# Reading a nanobody interface on a LuxR family protein

The target is a regulatory LuxR family protein from Sedimentibacter, possibly just one domain of it. The binder is a nanobody, numbered sequentially along its chain rather than by an antibody scheme.

Target sequence: MFDKLKKILIPDKNNSEEVDEGQITGMREPDIDSERLERVSRLTPREYQLYLLLLEGYSLRECADRLNVKYPTANTHMTSMYKKLEIKTRAELIIKYRDIRNH

Starting nanobody: QVQLQESGGGLVQPGGSLRLSCAASGSTISSYTMGWYRQAPGKQRELVAAINSNGITIYADSVKGRFTISRDNAKNTVYLQMNSLKPEDTAVYYCTAADFRRRKQYWGQGTQVTVSS

Backbone model:
Amino acid sequence: MFDKLKKILIPDKNNSEEVDEGQITGMREPDIDSERLERVSRLTPREYQLYLLLLEGYSLRECADRLNVKYPTANTHMTSMYKKLEIKTRAELIIKYRDIRNH
Amino acid sequence: QVQLQESGGGLVQPGGSLRLSCAASGSTISSYTMGWYRQAPGKQRELVAAINSNGITIYADSVKGRFTISRDNAKNTVYLQMNSLKPEDTAVYYCTAADFRRRKQYWGQGTQVTVSS
């Protein structure tokens, strides 16, 4: 009850106006480079290994061999990775993410 | 909430080195994506380097091989080691912290780096 009243009395999205009054340069929406790095941080260790191999140009079947998993397992990892990176194709992976890797 | 204070800027000759520091207060940065941006007079602000919570980095092509971003979560601080400095590196350098739970990116006030003879 009380939480619902507070919700009604405090309009949502006042958080942009809750930026400290003395410093306006201190808060904005995350930029695309920070977003891409965050997405990569969400990959599991196996997904990140696959990510690196795909960026090096290996086929998914070659990735499966190198990771010592069966092809359907590698495909599951790739599907999960693509979803987390918000891409649909290998071309998008290369175009949007080839600058983000630490070997 | 998060406050970022840059330091380490100054005047340096071409070929010289500087190390920028960014001390964060008000929150721990261990889960944040941290970054360095720069802006020269009359130009748009551009990414220099960024580092996520797992230590994975990106660099602008213009600084790759010369600059190194690092983080020390125990000191709540991020660094930019700048080597082989060139006049085109002259800019105000800004530290950033991206909090994806709140979807906010915090910015410091900047530190001036001037590379000149």

The site on the target combines a helical surface, including D33, S34, E35, L37, E38, V40, S41 and Y48, with loops at M27 to D31 and D99 to N102. Every structure here is computed, and every statement about binding rests on a prediction for the interface, not a measurement.

Each design is made from the best one so far, called the reference, and compared with it. The starting nanobody is the first reference.

## 1. I56->E

Predicted affinity decreases sharply with I56->E in CDR2. The original isoleucine rests against target V40 and Y48, whereas the glutamate design has no reliable pose from which to read contacts. Placing a charge against this largely nonpolar patch is probably costly.

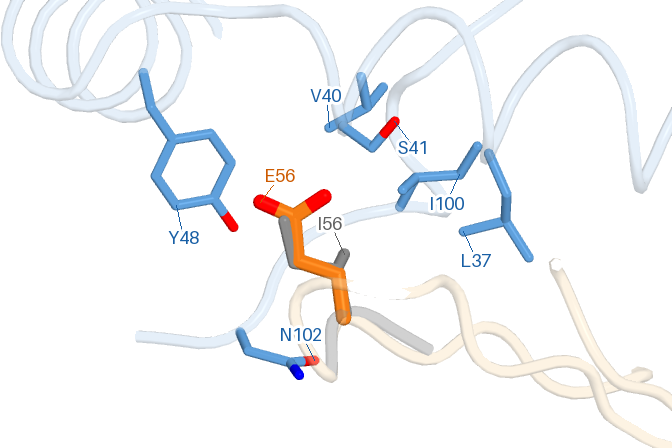
I56->E overlaid on the reference pose near target V40 and Y48, with the old side chain gray, the new one orange and target residues blue. These views use one predicted model apiece and draw its polar contacts as dashes; some don't hold up in repeat predictions, and the text doesn't count them.

## 2. G55->Y and R103->M

Together, G55->Y in CDR2 and R103->M in CDR3 are predicted to be very damaging. Position 55 keeps its backbone hydrogen bond to target N102. Methionine gives up the arginine's salt bridge with target E35 and lies against target P30, and the nanobody shifts. Either the added bulk or the lost charge could be responsible.

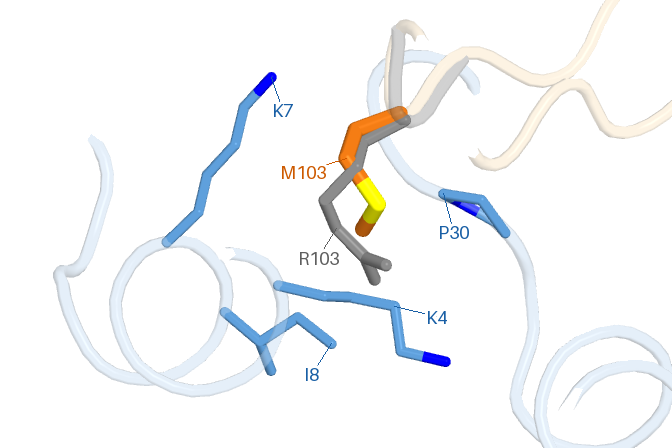
R103->M with target K4, K7, I8 and P30, the old binder overlaid on the new pose.

## 3. N52->F

The CDR2 substitution N52->F brings a large decrease in predicted affinity. Asparagine hydrogen-bonds to the backbone of target L37 and fits against L37 and S41. With phenylalanine, the model cannot place the binder with confidence. The ring cannot make that bond and may be too large for the space.

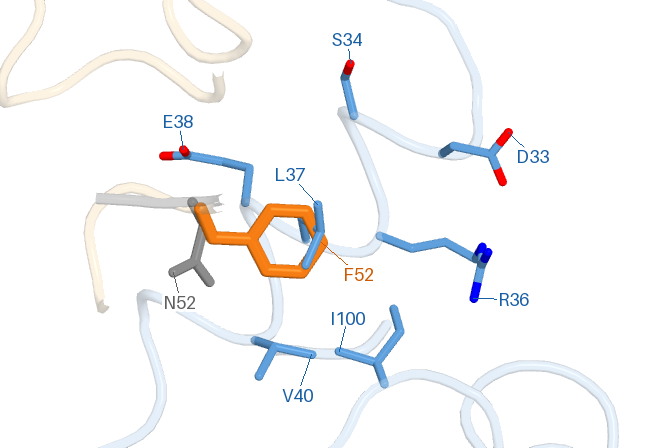
N52->F overlaid on the reference pose near target S34, L37, E38 and V40.

## 4. I56->T

I56->T is predicted to be damaging. Threonine keeps the contact with target V40, touches L37 and I100, and hydrogen-bonds to N102, but it no longer reaches Y48. The new contacts apparently do not repay the loss of a larger hydrophobic side chain.

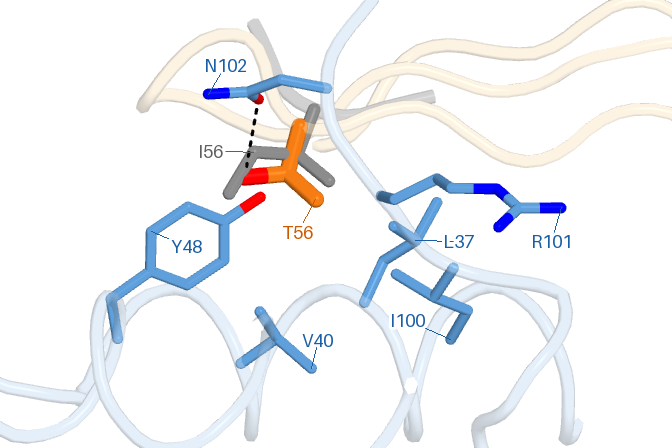
I56->T among target L37, V40, Y48, I100 and N102.

## 5. I58->Q

With I58->Q in CDR2, predicted affinity decreases steeply. Isoleucine lies against target D33, L37, D99 and I100. Glutamine retains only D99 and I100, and the binding pose moves. Losing hold of the helix at both D33 and L37 may be what unsettles it.

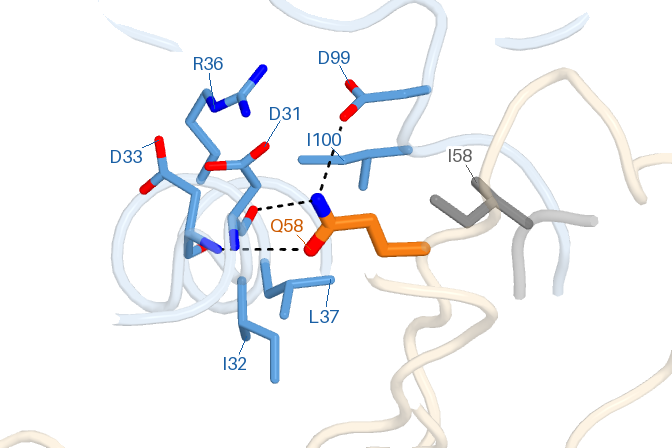
I58->Q with target D33, L37, D99 and I100.

## 6. T33->V

Predicted affinity increases with T33->V in CDR1. Valine preserves the threonine's contacts with target S34 and L37 and adds one with E38. The side chains are similar in shape, but valine has a methyl in place of a hydroxyl, which plausibly suits the neighbouring target leucine. This design becomes the reference.

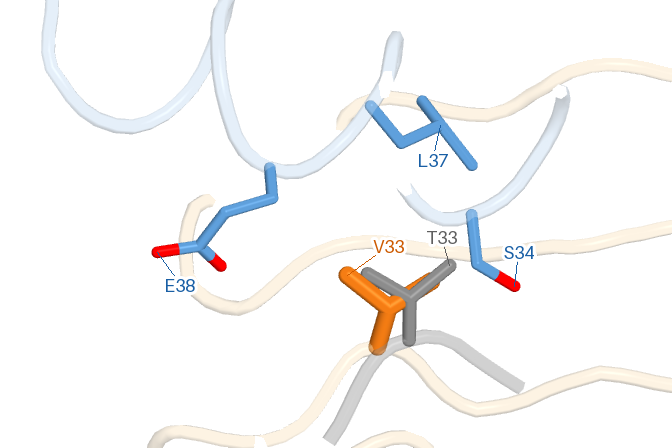
T33->V beside target S34, L37 and E38.

## 7. N54->H and A98->I

Combining N54->H in CDR2 with A98->I in CDR3 is predicted to be strongly damaging. Histidine, like asparagine, touches target S41 and hydrogen-bonds to its backbone. Isoleucine presses on target P30, which alanine only grazes.

Elsewhere, binder V33 loses target E38, binder R103 loses its salt bridge with target E35, and binder Q105 loses its backbone bond to target R28. Extra bulk at position 98 might displace CDR3, but neither substitution is tested alone.

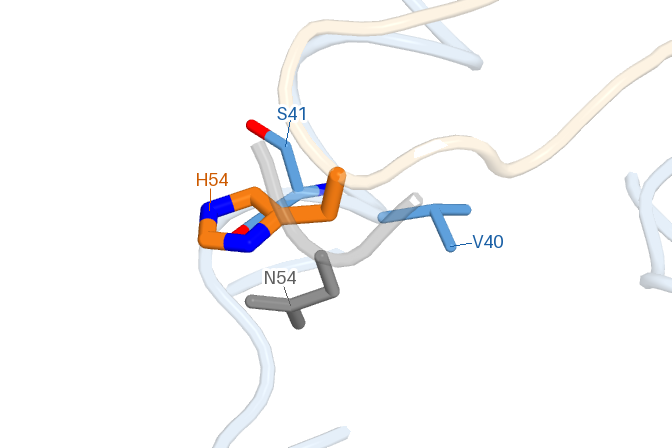
N54->H next to target V40 and S41.

## 8. I58->V

I58->V is predicted to be tolerated, with affinity about unchanged. In the current reference, isoleucine touches target D33, L37 and I100. The shorter valine keeps L37 and I100 and exchanges D33 for D99, apparently an even trade. The reference retains I58.

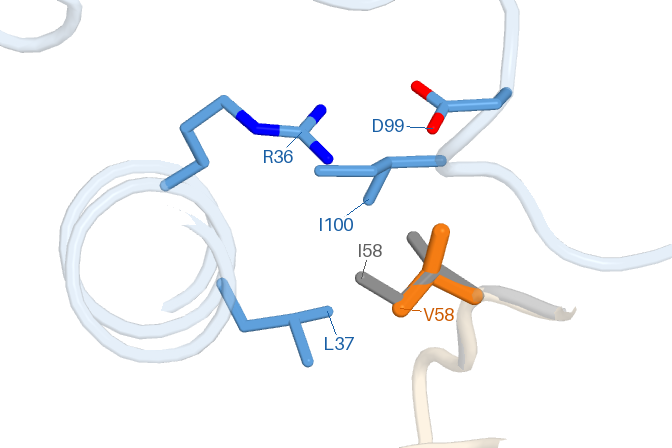
I58->V near target L37, D99 and I100, the old binder overlaid on the new pose.

## 9. Q105->F

Q105->F in CDR3 decreases predicted affinity. Glutamine touches target P30, pairs backbone to backbone with R28, and hydrogen-bonds to the side chain and backbone of D31. Phenylalanine keeps P30, but its backbone bond moves to target M27, against which it and binder W107 now rest.

The bonds to target D31 disappear, as does the salt bridge from binder R103 to target E35. The added nonpolar contact seems a poor replacement.

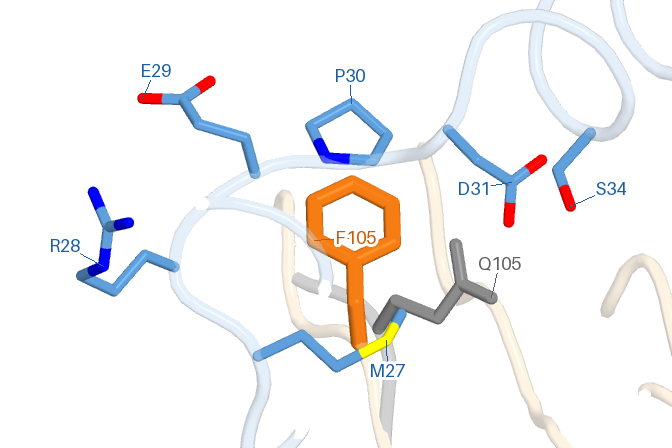
Q105->F along the target loop from M27 to D31.

## 10. Q105->E

Predicted affinity also decreases with Q105->E. Glutamate keeps the backbone bond to target R28 and lies against R28 and P30, while binder A98 settles onto target P30. However, the hydrogen bonds to target D31 give way to a close approach of like charges. As with phenylalanine, the missing amide donor is a likely cause.

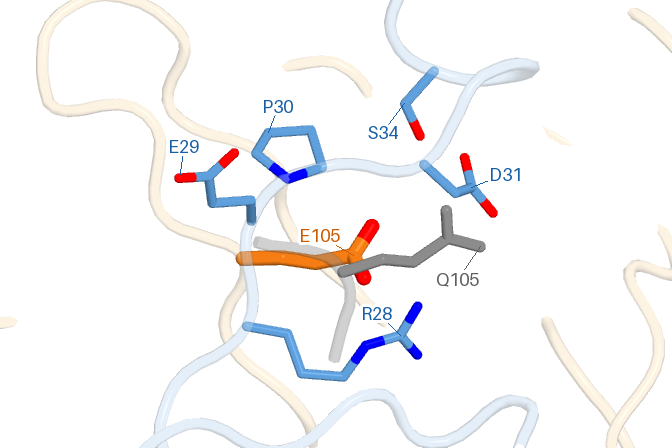
Q105->E with target R28, P30 and D31.

## 11. I58->L

The substitution I58->L is predicted to be advantageous. Leucine retains the isoleucine's contacts with target D33, L37 and I100 and also reaches D99. Valine and glutamine touch D99 too, so the gain may come from spanning the helix and loop more fully. L58 joins V33 in the new reference.

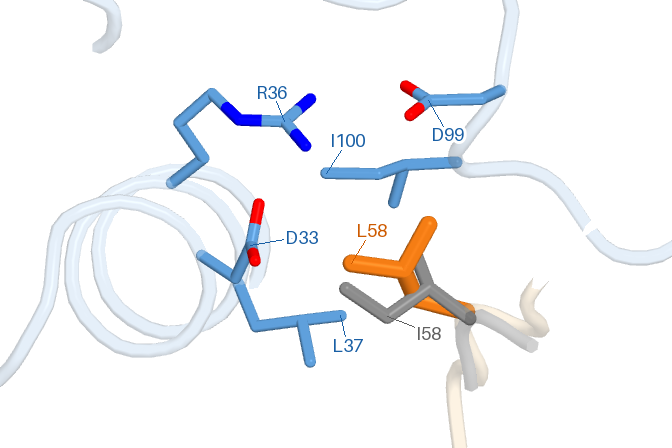
I58->L between target D33, L37, D99 and I100.

## 12. I56->T and K104->F

Pairing I56->T with K104->F in CDR3 decreases predicted affinity. Threonine touches target L37, V40, I100 and R101 but again loses Y48. Phenylalanine rests on target M27, whereas lysine only brushes R28 and P30. Since I56->T alone is predicted to be damaging in design 4, it may account for this result, and the effect of F104 remains unclear.

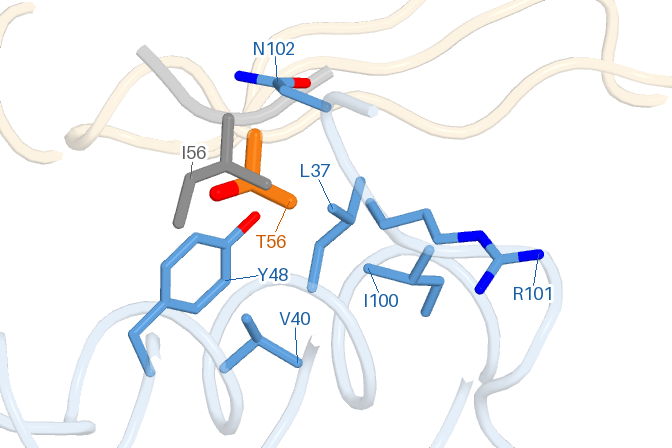
I56->T with target V40, Y48, I100 and R101.

## 13. R103->S

On its own, R103->S is predicted to be damaging. In this reference, the arginine forms salt bridges with target E29 and E35, while serine merely skims target R28, E29 and P30. A long, positive side chain seems to suit these acidic residues, consistent with the methionine in design 2.

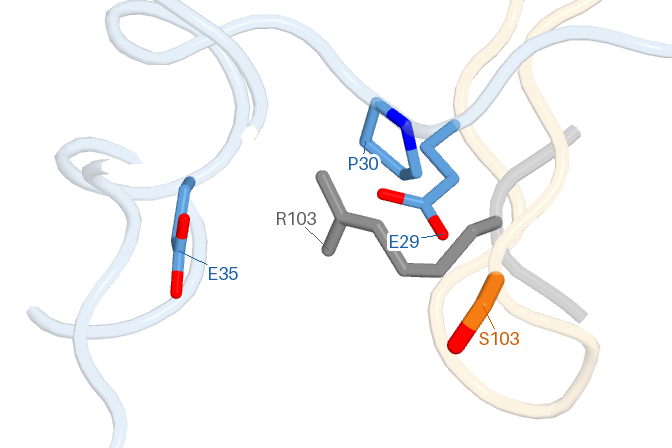
R103->S near target E29, P30 and E35.

## 14. Y32->N and V33->T

Predicted affinity decreases when CDR1 receives Y32->N and V33->T. Position 32 has no lasting contact with the target before or after. Threonine keeps target S34 and L37 but loses E38, reversing the change in design 6. That could explain the outcome, although an indirect effect of N32 is possible.

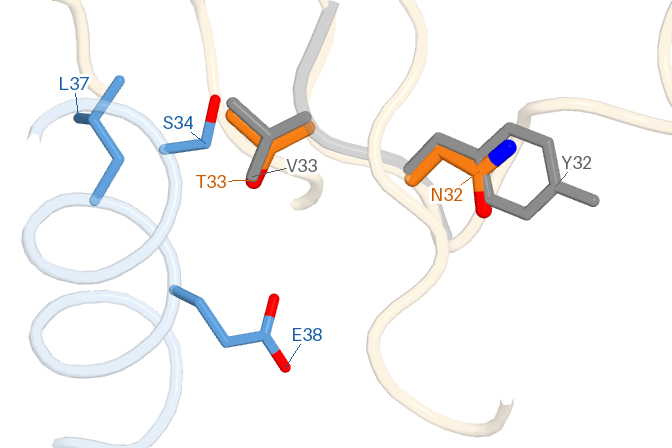
V33->T and Y32->N with target S34, L37 and E38.

## 15. N54->L

N54->L leaves predicted affinity essentially unchanged. Leucine still lies against target S41 but lacks the asparagine's hydrogen bond to its backbone. That bond appears dispensable, or is offset by nonpolar contact. The reference keeps N54.

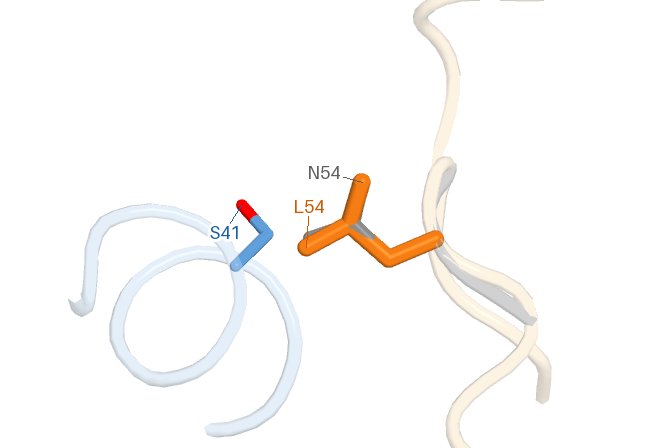
N54->L beside target S41, the old binder overlaid on the new pose.

## 16. S31->D and L58->K

S31->D in CDR1 and L58->K are together predicted to be advantageous. Binder position 31 makes only glancing contact with target E38, as either serine or aspartate. Lysine gives up the leucine's contact with target L37, stays against D33, D99 and I100, and forms a salt bridge with D33.

Its hydrocarbon stem can pack while its charged tip meets an acid, a pairing neutral glutamine cannot offer. This is a plausible source of the gain, but the substitutions are not tested separately. Both enter the reference.

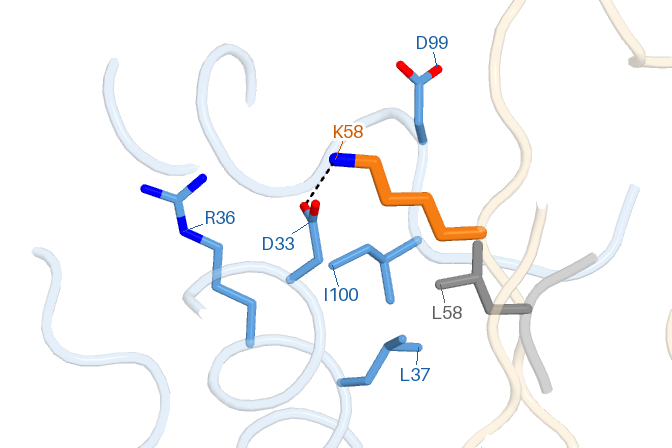
L58->K with target D33, L37, D99 and I100.

## What the predictions favor

Design 16 is the best overall. It carries S31->D, T33->V and I58->K, has a confidently modelled interface, and is predicted to bind far more strongly than the starting nanobody.

Final nanobody: QVQLQESGGGLVQPGGSLRLSCAASGSTISDYVMGWYRQAPGKQRELVAAINSNGITKYADSVKGRFTISRDNAKNTVYLQMNSLKPEDTAVYYCTAADFRRRKQYWGQGTQVTVSS

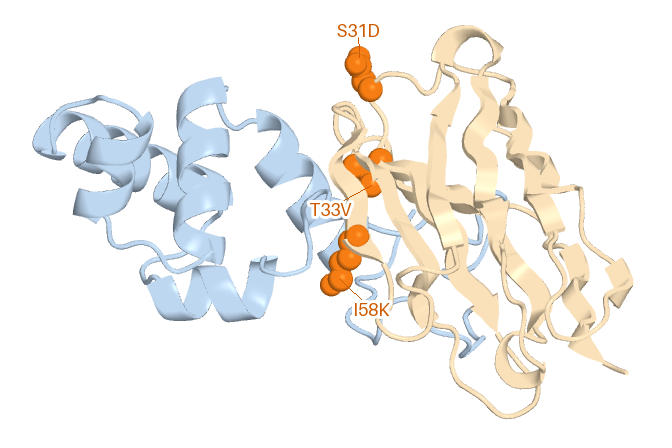
The final complex, with the target pale blue, the binder pale orange and side chains that differ from the start as orange spheres.

Along the target's helical surface, the predictions favor a small hydrophobic valine at binder position 33, a compact hydrogen-bonding asparagine at 52, and isoleucine at 56 against target V40 and Y48. Binder position 54 accepts asparagine or leucine. At binder position 58, they favor leucine bridging helix and loop, or, alongside binder D31, lysine pairing with target D33.

In CDR3, they favor a positive R103 facing target E29 and E35, and the amide of Q105 facing target D31. Binder F100 also lies across target P30, S34, E35 and E38, though it is never varied.

The binder changes to avoid are an aromatic ring at 52, glutamate or threonine at 56, glutamine at 58, loss of the charge at 103, and loss of the hydrogen-bond donor at 105.